# Mutating a nanobody against an SCP2 domain-containing protein

The target was an SCP2 domain-containing protein from Pseudomonadota.

Target sequence: MKLAFASAAWVDEARRVLEDLVSTRGEAGRKFSVCERFTTAPTDVAPSGTAAWHFRIDGKSVTVGAGEIGDADVQITADYRATLPAARLVYTREILAARATQRAAAPPPGIKGDMTKAPPYLVELHNRLALVTV

Starting nanobody, numbered sequentially along the chain: QVQLQESGGGLVQAGGSLRLSCAASGTTFSIFVMGWYRQAPGKERELVAGIFFGGSTVYADSVKSRFTISRDNAKNTVYLQMNSLKPEDTAVYYCAADLFWGGGYLYWGQGTQVTVSS

Co-folded model of the target and the binder:
């Protein structure tokens, strides 16, 4: 089953994956929260043109929701259409090889906040979602 | 802002060894897939080795068994151990940090020259 990137159904799947990851790999005392905004989203994904979602990790617990929150540790803004190809790719040797000739022409995504407390299992969240994202 | 600084390059005889280091500032490696790339004169830049968060690694066929990528998250540093060097390994070596968030952005170091004499 394929889920439109950053849609409500996609956020529900992200919740399921995060609950699994933090319950099995979460660490007591670790707190970390993220809010992501994707601008220029299709209107059938986000009528306002911005798709947003967030999560808050607290040890082996997590809460996940659609929409923005103002107090996340990290705030990320990126273009929906520019993000979609990467959101659909599992990180493998092949993507790393393709990076060798990728131009670094675009500015980095708008990241505000402190990434130093990010749990390492978040790349697994990305890869699991990539398998079901359209 | 993420900044990457390579070091450890230089001139070495064929059969010799070098260890490259890449130190990051402005972030930690915990959310990056790290890679070493190289560009020989007149050639396109190519993947040499990559290391993922759980420690799994990938290598170009031309360097497999001779090169080892590793990282030390406490020192925010990634390494490339290069053994049994050959003249065809001569290149500028680049460290890269692949951030999967927000569309997948790739940060590059400035490069370090490795020259292998025959």
């Amino acid at each position: 089953m394929k889920l439109a990137f950053a849609s409500a159904a996609w956020v529900d799947e992200a919740r399921r994956v995060l609950e699994d990851l933090v319950s099995t790999r979460g660490e007591a005392g670790r707190k970390f929260s993220v809010c992501e905004r994707f601008t220029t989203a299709p209107t059938d994904v986000a009528p306002s043109g911005t798709a947003a979602w967030h999560f808050r990790i607290d040890g082996k617990s997590v809460t996940v929701g659609a929409g923005e929150i103002g107090d996340a540790d990290v705030q990320i803004t990126a273009d929906y259409r520019a993000t979609l190809p990467a959101a659909r790719l599992v990180y493998t040797r092949e993507i790393l090889a393709a990076r060798a000739t990728q131009r670094a022409a675009a500015p980095p995504p708008g990241i505000k906040g402190d990434m130093t407390k990010a749990p390492p299992y978040l790349v697994e969240l990305h890869n699991r979602l990539a398998l079901v994202t359209v | 802002q993420v900044q990457l600084q390579e070091s450890g390059g230089g001139l070495v005889q064929a059969g010799g060894s070098l260890r490259l280091s890449c130190a990051a500032s402005g972030t930690t490696f915990s959310i990056f897939v790290m890679g070493w790339y190289r560009q020989a004169p007149g050639k396109e830049r190519e993947l040499v080795a990559g290391i993922f968060f759980g420690g799994s690694t990938v290598y170009a066929d031309s360097v497999k068994s001779r090169f080892t990528i590793s990282r030390d998250n406490a020192k925010n540093t990634v390494y490339l151990q290069m053994n049994s060097l050959k003249p065809e390994d001569t290149a500028v070596y680049y460290c890269a940090a692949d951030l999967f968030w927000g569309g997948g952005y790739l940060y590059w170091g400035q490069g370090t020259q490795v020259t292998v004499s025959s």

All structures and effects on binding were predicted by computation rather than measured.

## Trial 1: S30→I

Binder S30, in CDR1, had no consistent contact with the target. With isoleucine, predicted binding was essentially unchanged, and the starting design remained the current lead. I30 reached target M115, apparently to little benefit.

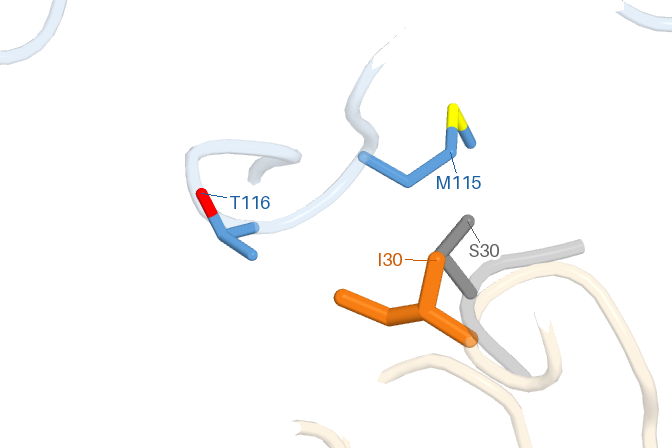
S30→I near target M115 and T116, with the old binder overlaid on the new pose, the old side chain gray, the new one orange and target residues blue. Here and below, any dashes link polar atoms that lie close in one sampled model; the text counts only contacts that most of the models share.

## Trial 2: W101→Y/G103→D

In CDR3, W101 lay against target V34, E36, F55, I76 and L122, while G103 grazed A82, T83 and A86. The pair came out about level in the prediction and was not kept. Y101 hydrogen-bonded to target E36 and touched I76, T83 and P109, while D103 made only glancing contacts. The new hydrogen bond may have offset lost hydrophobic packing.

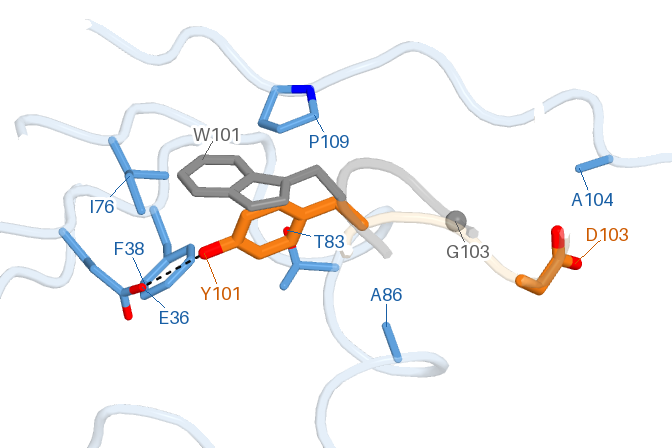
W101→Y/G103→D in overlay, with target E36, I76, T83, A104 and P109.

## Trial 3: V58→I/W101→R

CDR2 residue V58 rested on target R93, and W101 occupied the largely hydrophobic patch beside target E36. Predicted binding improved, making this the current lead. The pose shifted: I58 added target L96, and R101 formed a salt bridge with E36 while packing against F38 and T83. Charge pairing plausibly helped, though neither mutation was tested alone.

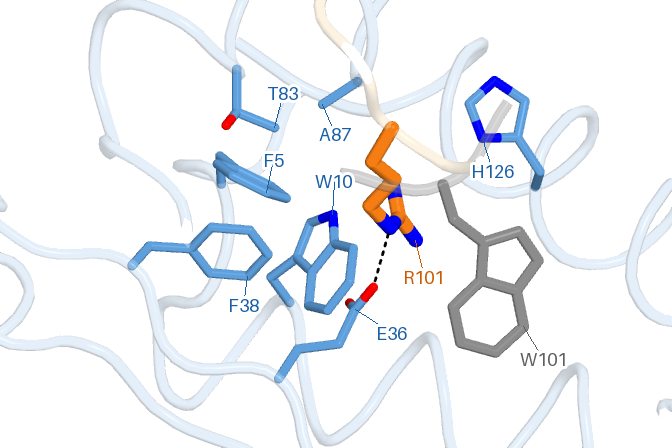
W101→R among target F5, E36, F38 and T83.

## Trial 4: L99→Y

L99, in CDR3, contacted target P109 and I111. Tyrosine was computed to be unfavorable and was dropped. Its ring lay on target P108 and P109 and no longer met I111, suggesting that the smaller leucine fitted this surface better.

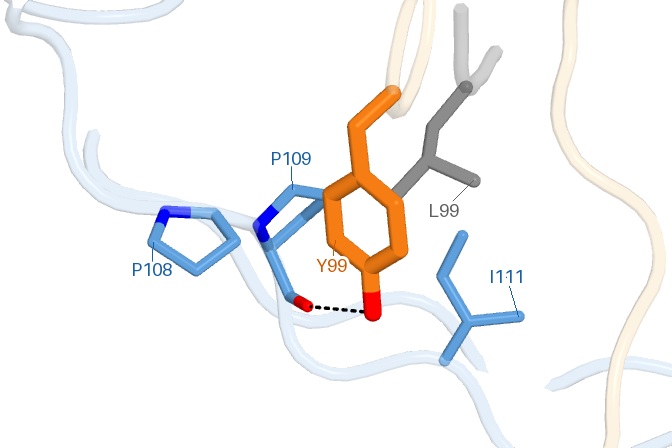
L99→Y beside target P108, P109 and I111.

## Trial 5: F32→Y/G103→V

CDR1 residue F32 packed against target Y91 and H126, while G103 brushed A86. Predicted binding was weaker, so the current lead stood. Y32 touched target Y91 and V123, and V103 still only brushed A86. Either a hydroxyl in nonpolar surroundings or a less flexible CDR3 could have been responsible.

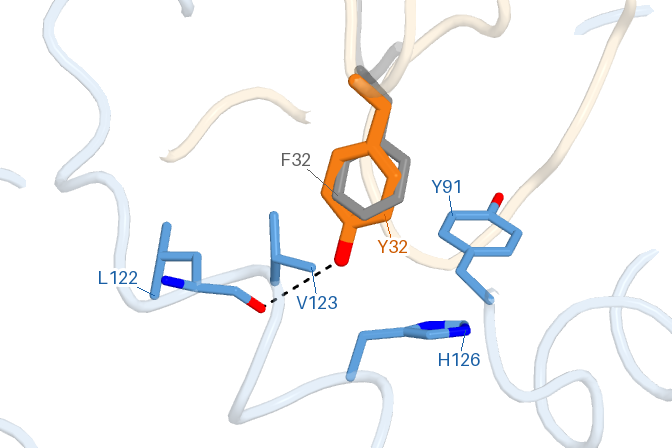
F32→Y with target Y91, L122, V123 and H126.

## Trial 6: D98→N/G104→A

In CDR3, D98 hydrogen-bonded to target Y91 and formed a salt bridge with target R99, which G104 skimmed. The prediction hardly moved, and neither mutation was retained. N98 preserved the hydrogen bond but lost the salt bridge, while the A104 backbone bonded to R99. The charge was perhaps dispensable, or the new bond compensated.

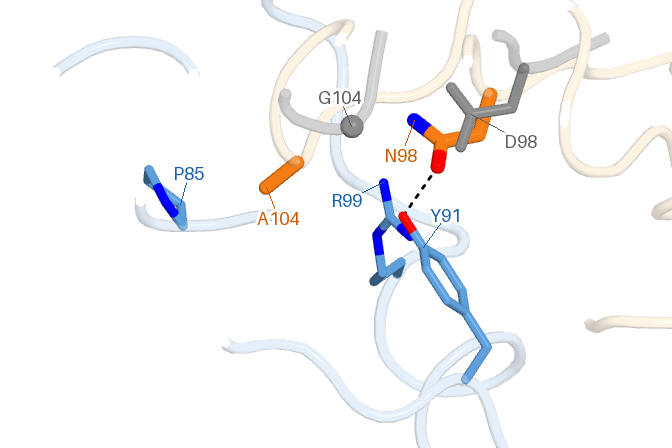
D98→N/G104→A near target P85, Y91 and R99.

## Trial 7: G102→D

G102, in CDR3, made slight contact with target A106 and P109. Aspartate came out behind in the prediction and was discarded. It only grazed target A86, A106, P108 and P109, so the likely cost was a charge without a partner, or the loss of glycine's backbone freedom.

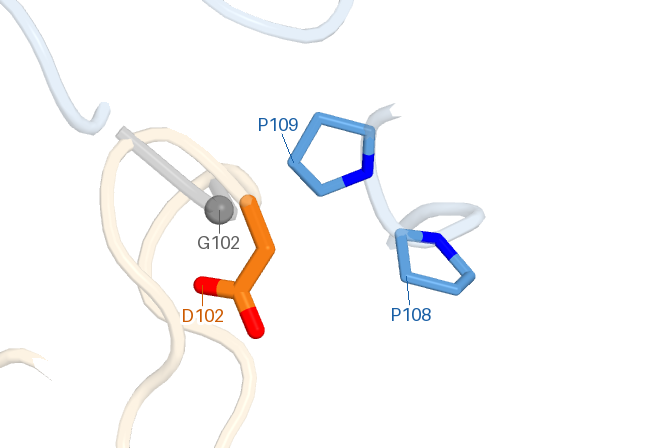
G102→D beside target P108 and P109.

## Trial 8: S30→G

In the current lead, S30 touched target I111 and M115 and hydrogen-bonded to the backbone of G113 and M115. Removing its side chain left predicted binding about the same, and serine stayed. G30 made little contact, but binder F29 gained packing against target I111 and D114 and a backbone hydrogen bond with M115, possibly making up the difference.

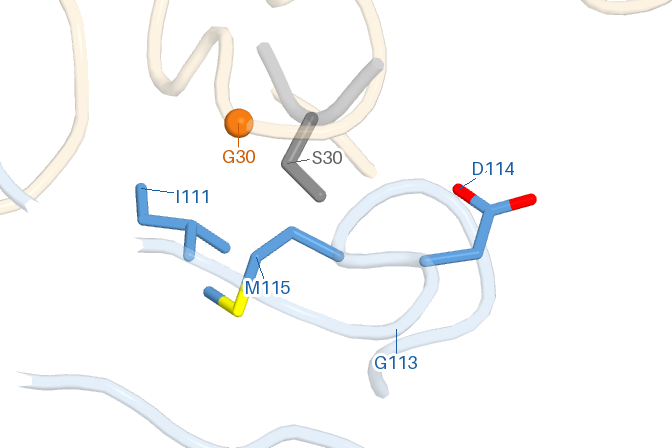
S30→G with target I111, G113, D114 and M115.

## Trial 9: F52→L/L99→F

CDR2 residue F52 sat against target Y91 and V123, and L99 against P109 and I111. The pair was predicted to destabilize the complex and was set aside. L52 lost Y91, and F99 merely skimmed P109. Poorer packing at either site could explain the result.

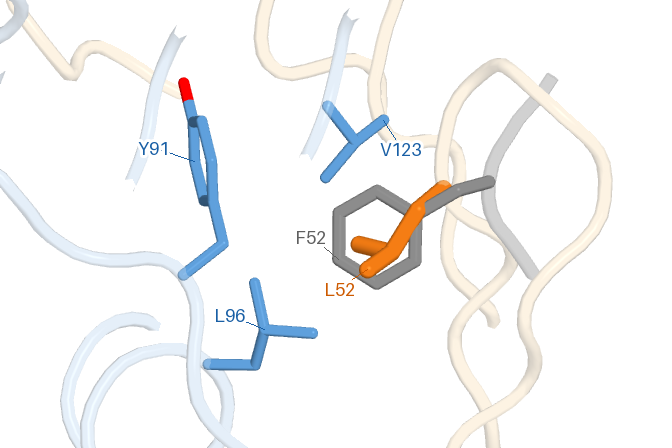
F52→L near target Y91, L96 and V123.

## Trial 10: V33→L

V33, in CDR1, touched target L96. Leucine was computed to be favorable and joined the current lead. The longer side chain spanned target Y91 and L96, probably filling this hydrophobic patch more fully. Binder F29 also gained backbone hydrogen bonds with target M115 and T116.

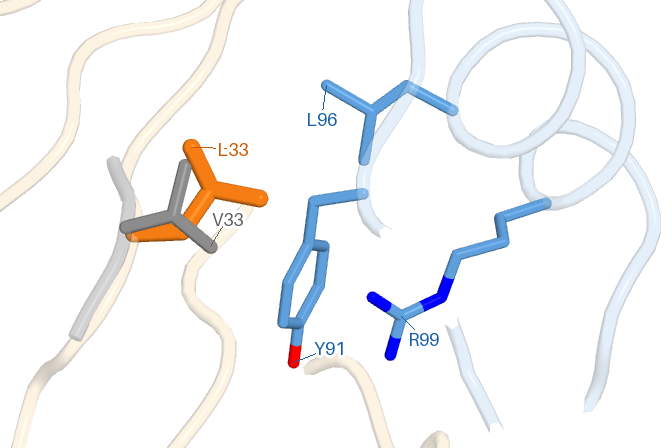
V33→L with target Y91, L96 and R99.

## Trial 11: F32→Y/Y107→K

Binder F32 now contacted target Y91 and V123, while Y107 in CDR3 brushed P108. Predicted binding was reduced, and both mutations were dropped. Y32 held no consistent contact, K107 only grazed target A105, and binder F29 lost its backbone bonds to the target. This second setback with Y32 suggested that the hydroxyl was poorly tolerated, although neither trial isolated it.

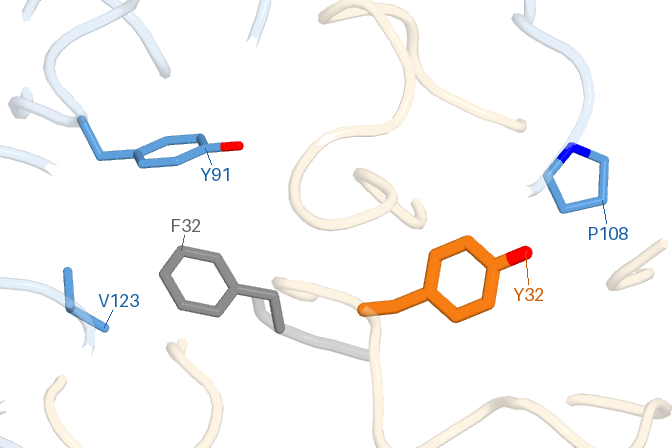
F32→Y with target Y91, P108 and V123.

## Trial 12: L106→Q

L106, in CDR3, had no persistent target contact in the current lead. Glutamine came out ahead in the prediction and was carried forward. Q106 had no persistent contact either, so the contacts did not explain the gain.

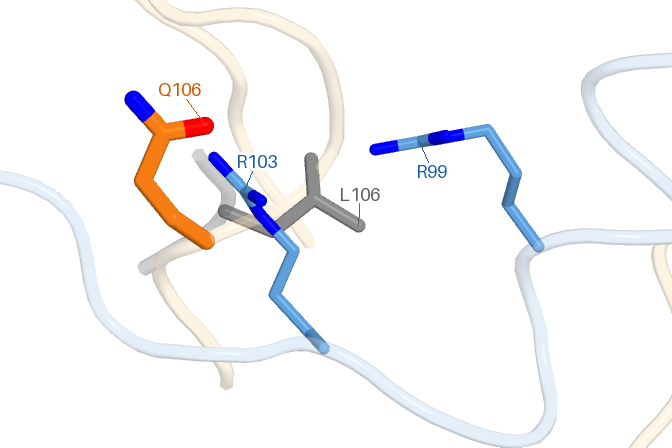
L106→Q with target R99 and R103.

## Trial 13: S30→I

Binder S30 at this stage rested on target I111. Predicted binding was weaker with isoleucine, so serine remained. I30 met target M115 and T116, but binder F29 lost its contact with D114 and its backbone bond to M115. F29 had lacked these interactions in the starting design, which may be why the same mutation was neutral there.

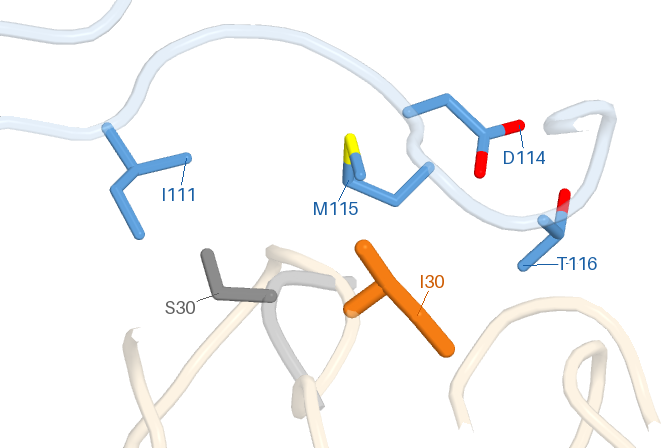
S30→I among target I111, D114, M115 and T116.

## Trial 14: S30→I/Q106→L

Binder S30 contacted target I111, while Q106 had no regular partner on the target. The combination was computed to be unfavorable, leaving the current lead in place. I30 touched target I111 and M115, and L106 reached R99, but binder F29 again lost its D114 and M115 interactions. The result agreed with the separate comparisons in trials 12 and 13, and suggested that extra packing did not repay those losses.

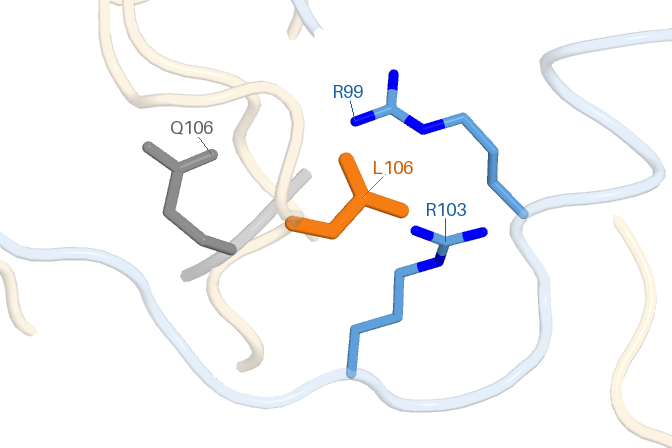
Q106→L near target R99 and R103.

## Trial 15: D98→F/L99→W

Binder D98 hydrogen-bonded to target Y91, and L99 now only grazed P108. This variant came out far behind in the prediction and was rejected. F98 lay against target R99 without the Y91 bond, and W99 covered P108, P109 and I111. Two bulky rings may have disturbed the wider fit, since binder F29 and F32 also lost contacts.

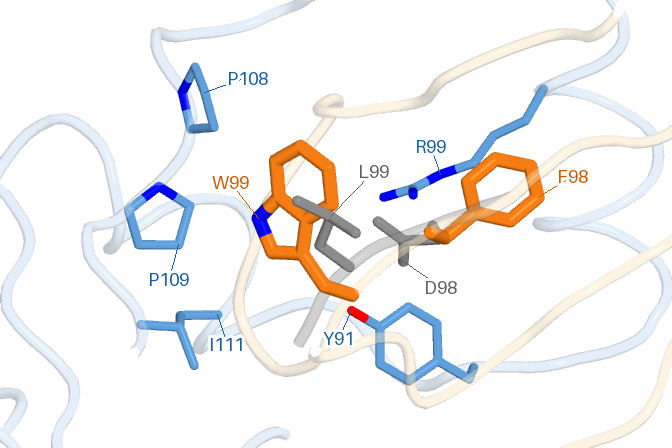
D98→F/L99→W with target Y91, R99, P108, P109 and I111.

## Trial 16: G54→L/R101→F

G54, in CDR2, skimmed target P120, while R101 paired with target E36 and packed against F5, T83 and P109. Predicted binding was greatly reduced, and the current lead was retained. The nanobody adopted a different pose, with L54 making no lasting contact and F101 among target F32, V34, I76, M115, A118 and L122. Losing the salt bridge was a likely cause, though replacing the CDR2 glycine may also have mattered.

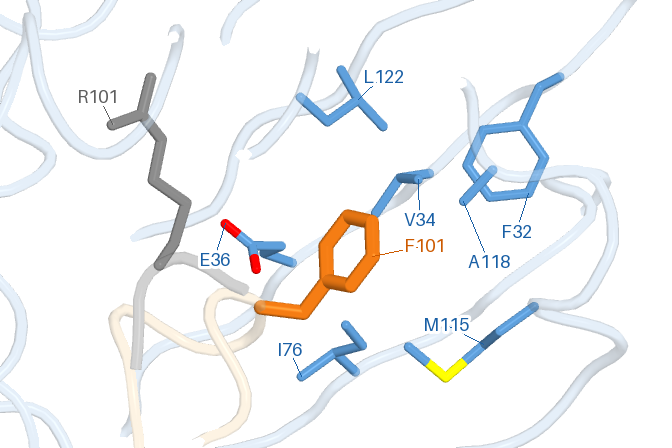
R101→F in overlay, with target F32, V34, E36, I76 and L122.

## The final design and what the predictions favored

The best design came from trial 12 and carried V33→L/V58→I/W101→R/L106→Q. Its predicted binding was much stronger than that of the starting nanobody, and its interface was modelled with confidence.

Final sequence: QVQLQESGGGLVQAGGSLRLSCAASGTTFSIFLMGWYRQAPGKERELVAGIFFGGSTIYADSVKSRFTISRDNAKNTVYLQMNSLKPEDTAVYYCAADLFRGGGYQYWGQGTQVTVSS

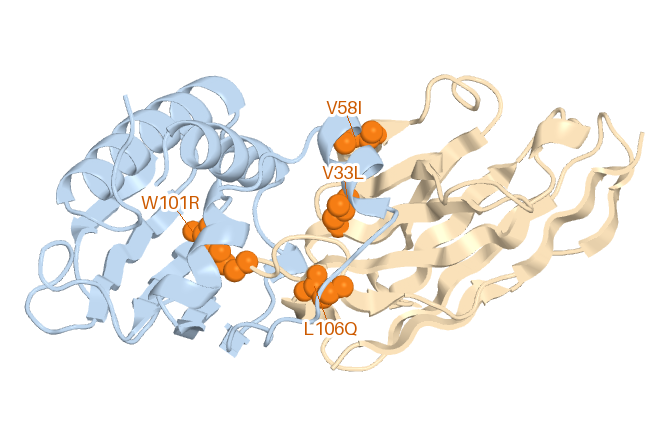
The final complex, with the target pale blue, the binder pale orange and the mutated side chains as orange spheres.

The predictions favored hydrophobic cover over target Y91, L96 and V123, supplied by binder F32, L33, F52 and F53, with F100 against target I76 and M115. Around this core they favored matched polar groups: R101 opposite target E36, D61 opposite target R93, and a small hydrogen-bonding side chain at 98 for target Y91. Binder I58 and framework residues Y37, R45 and L47 lined the target's R93–A100 stretch. Glutamine was preferred to leucine at 106, for no evident structural reason.

Small residues suited binder position 30 once the F29 backbone had paired with target M115 and T116. The models disfavored aromatic residues at binder position 99 and aspartate at 102. On the evidence of paired mutations only, they also argued against tyrosine at 32, leucine at 52 or 54, and phenylalanine at 98 or 101.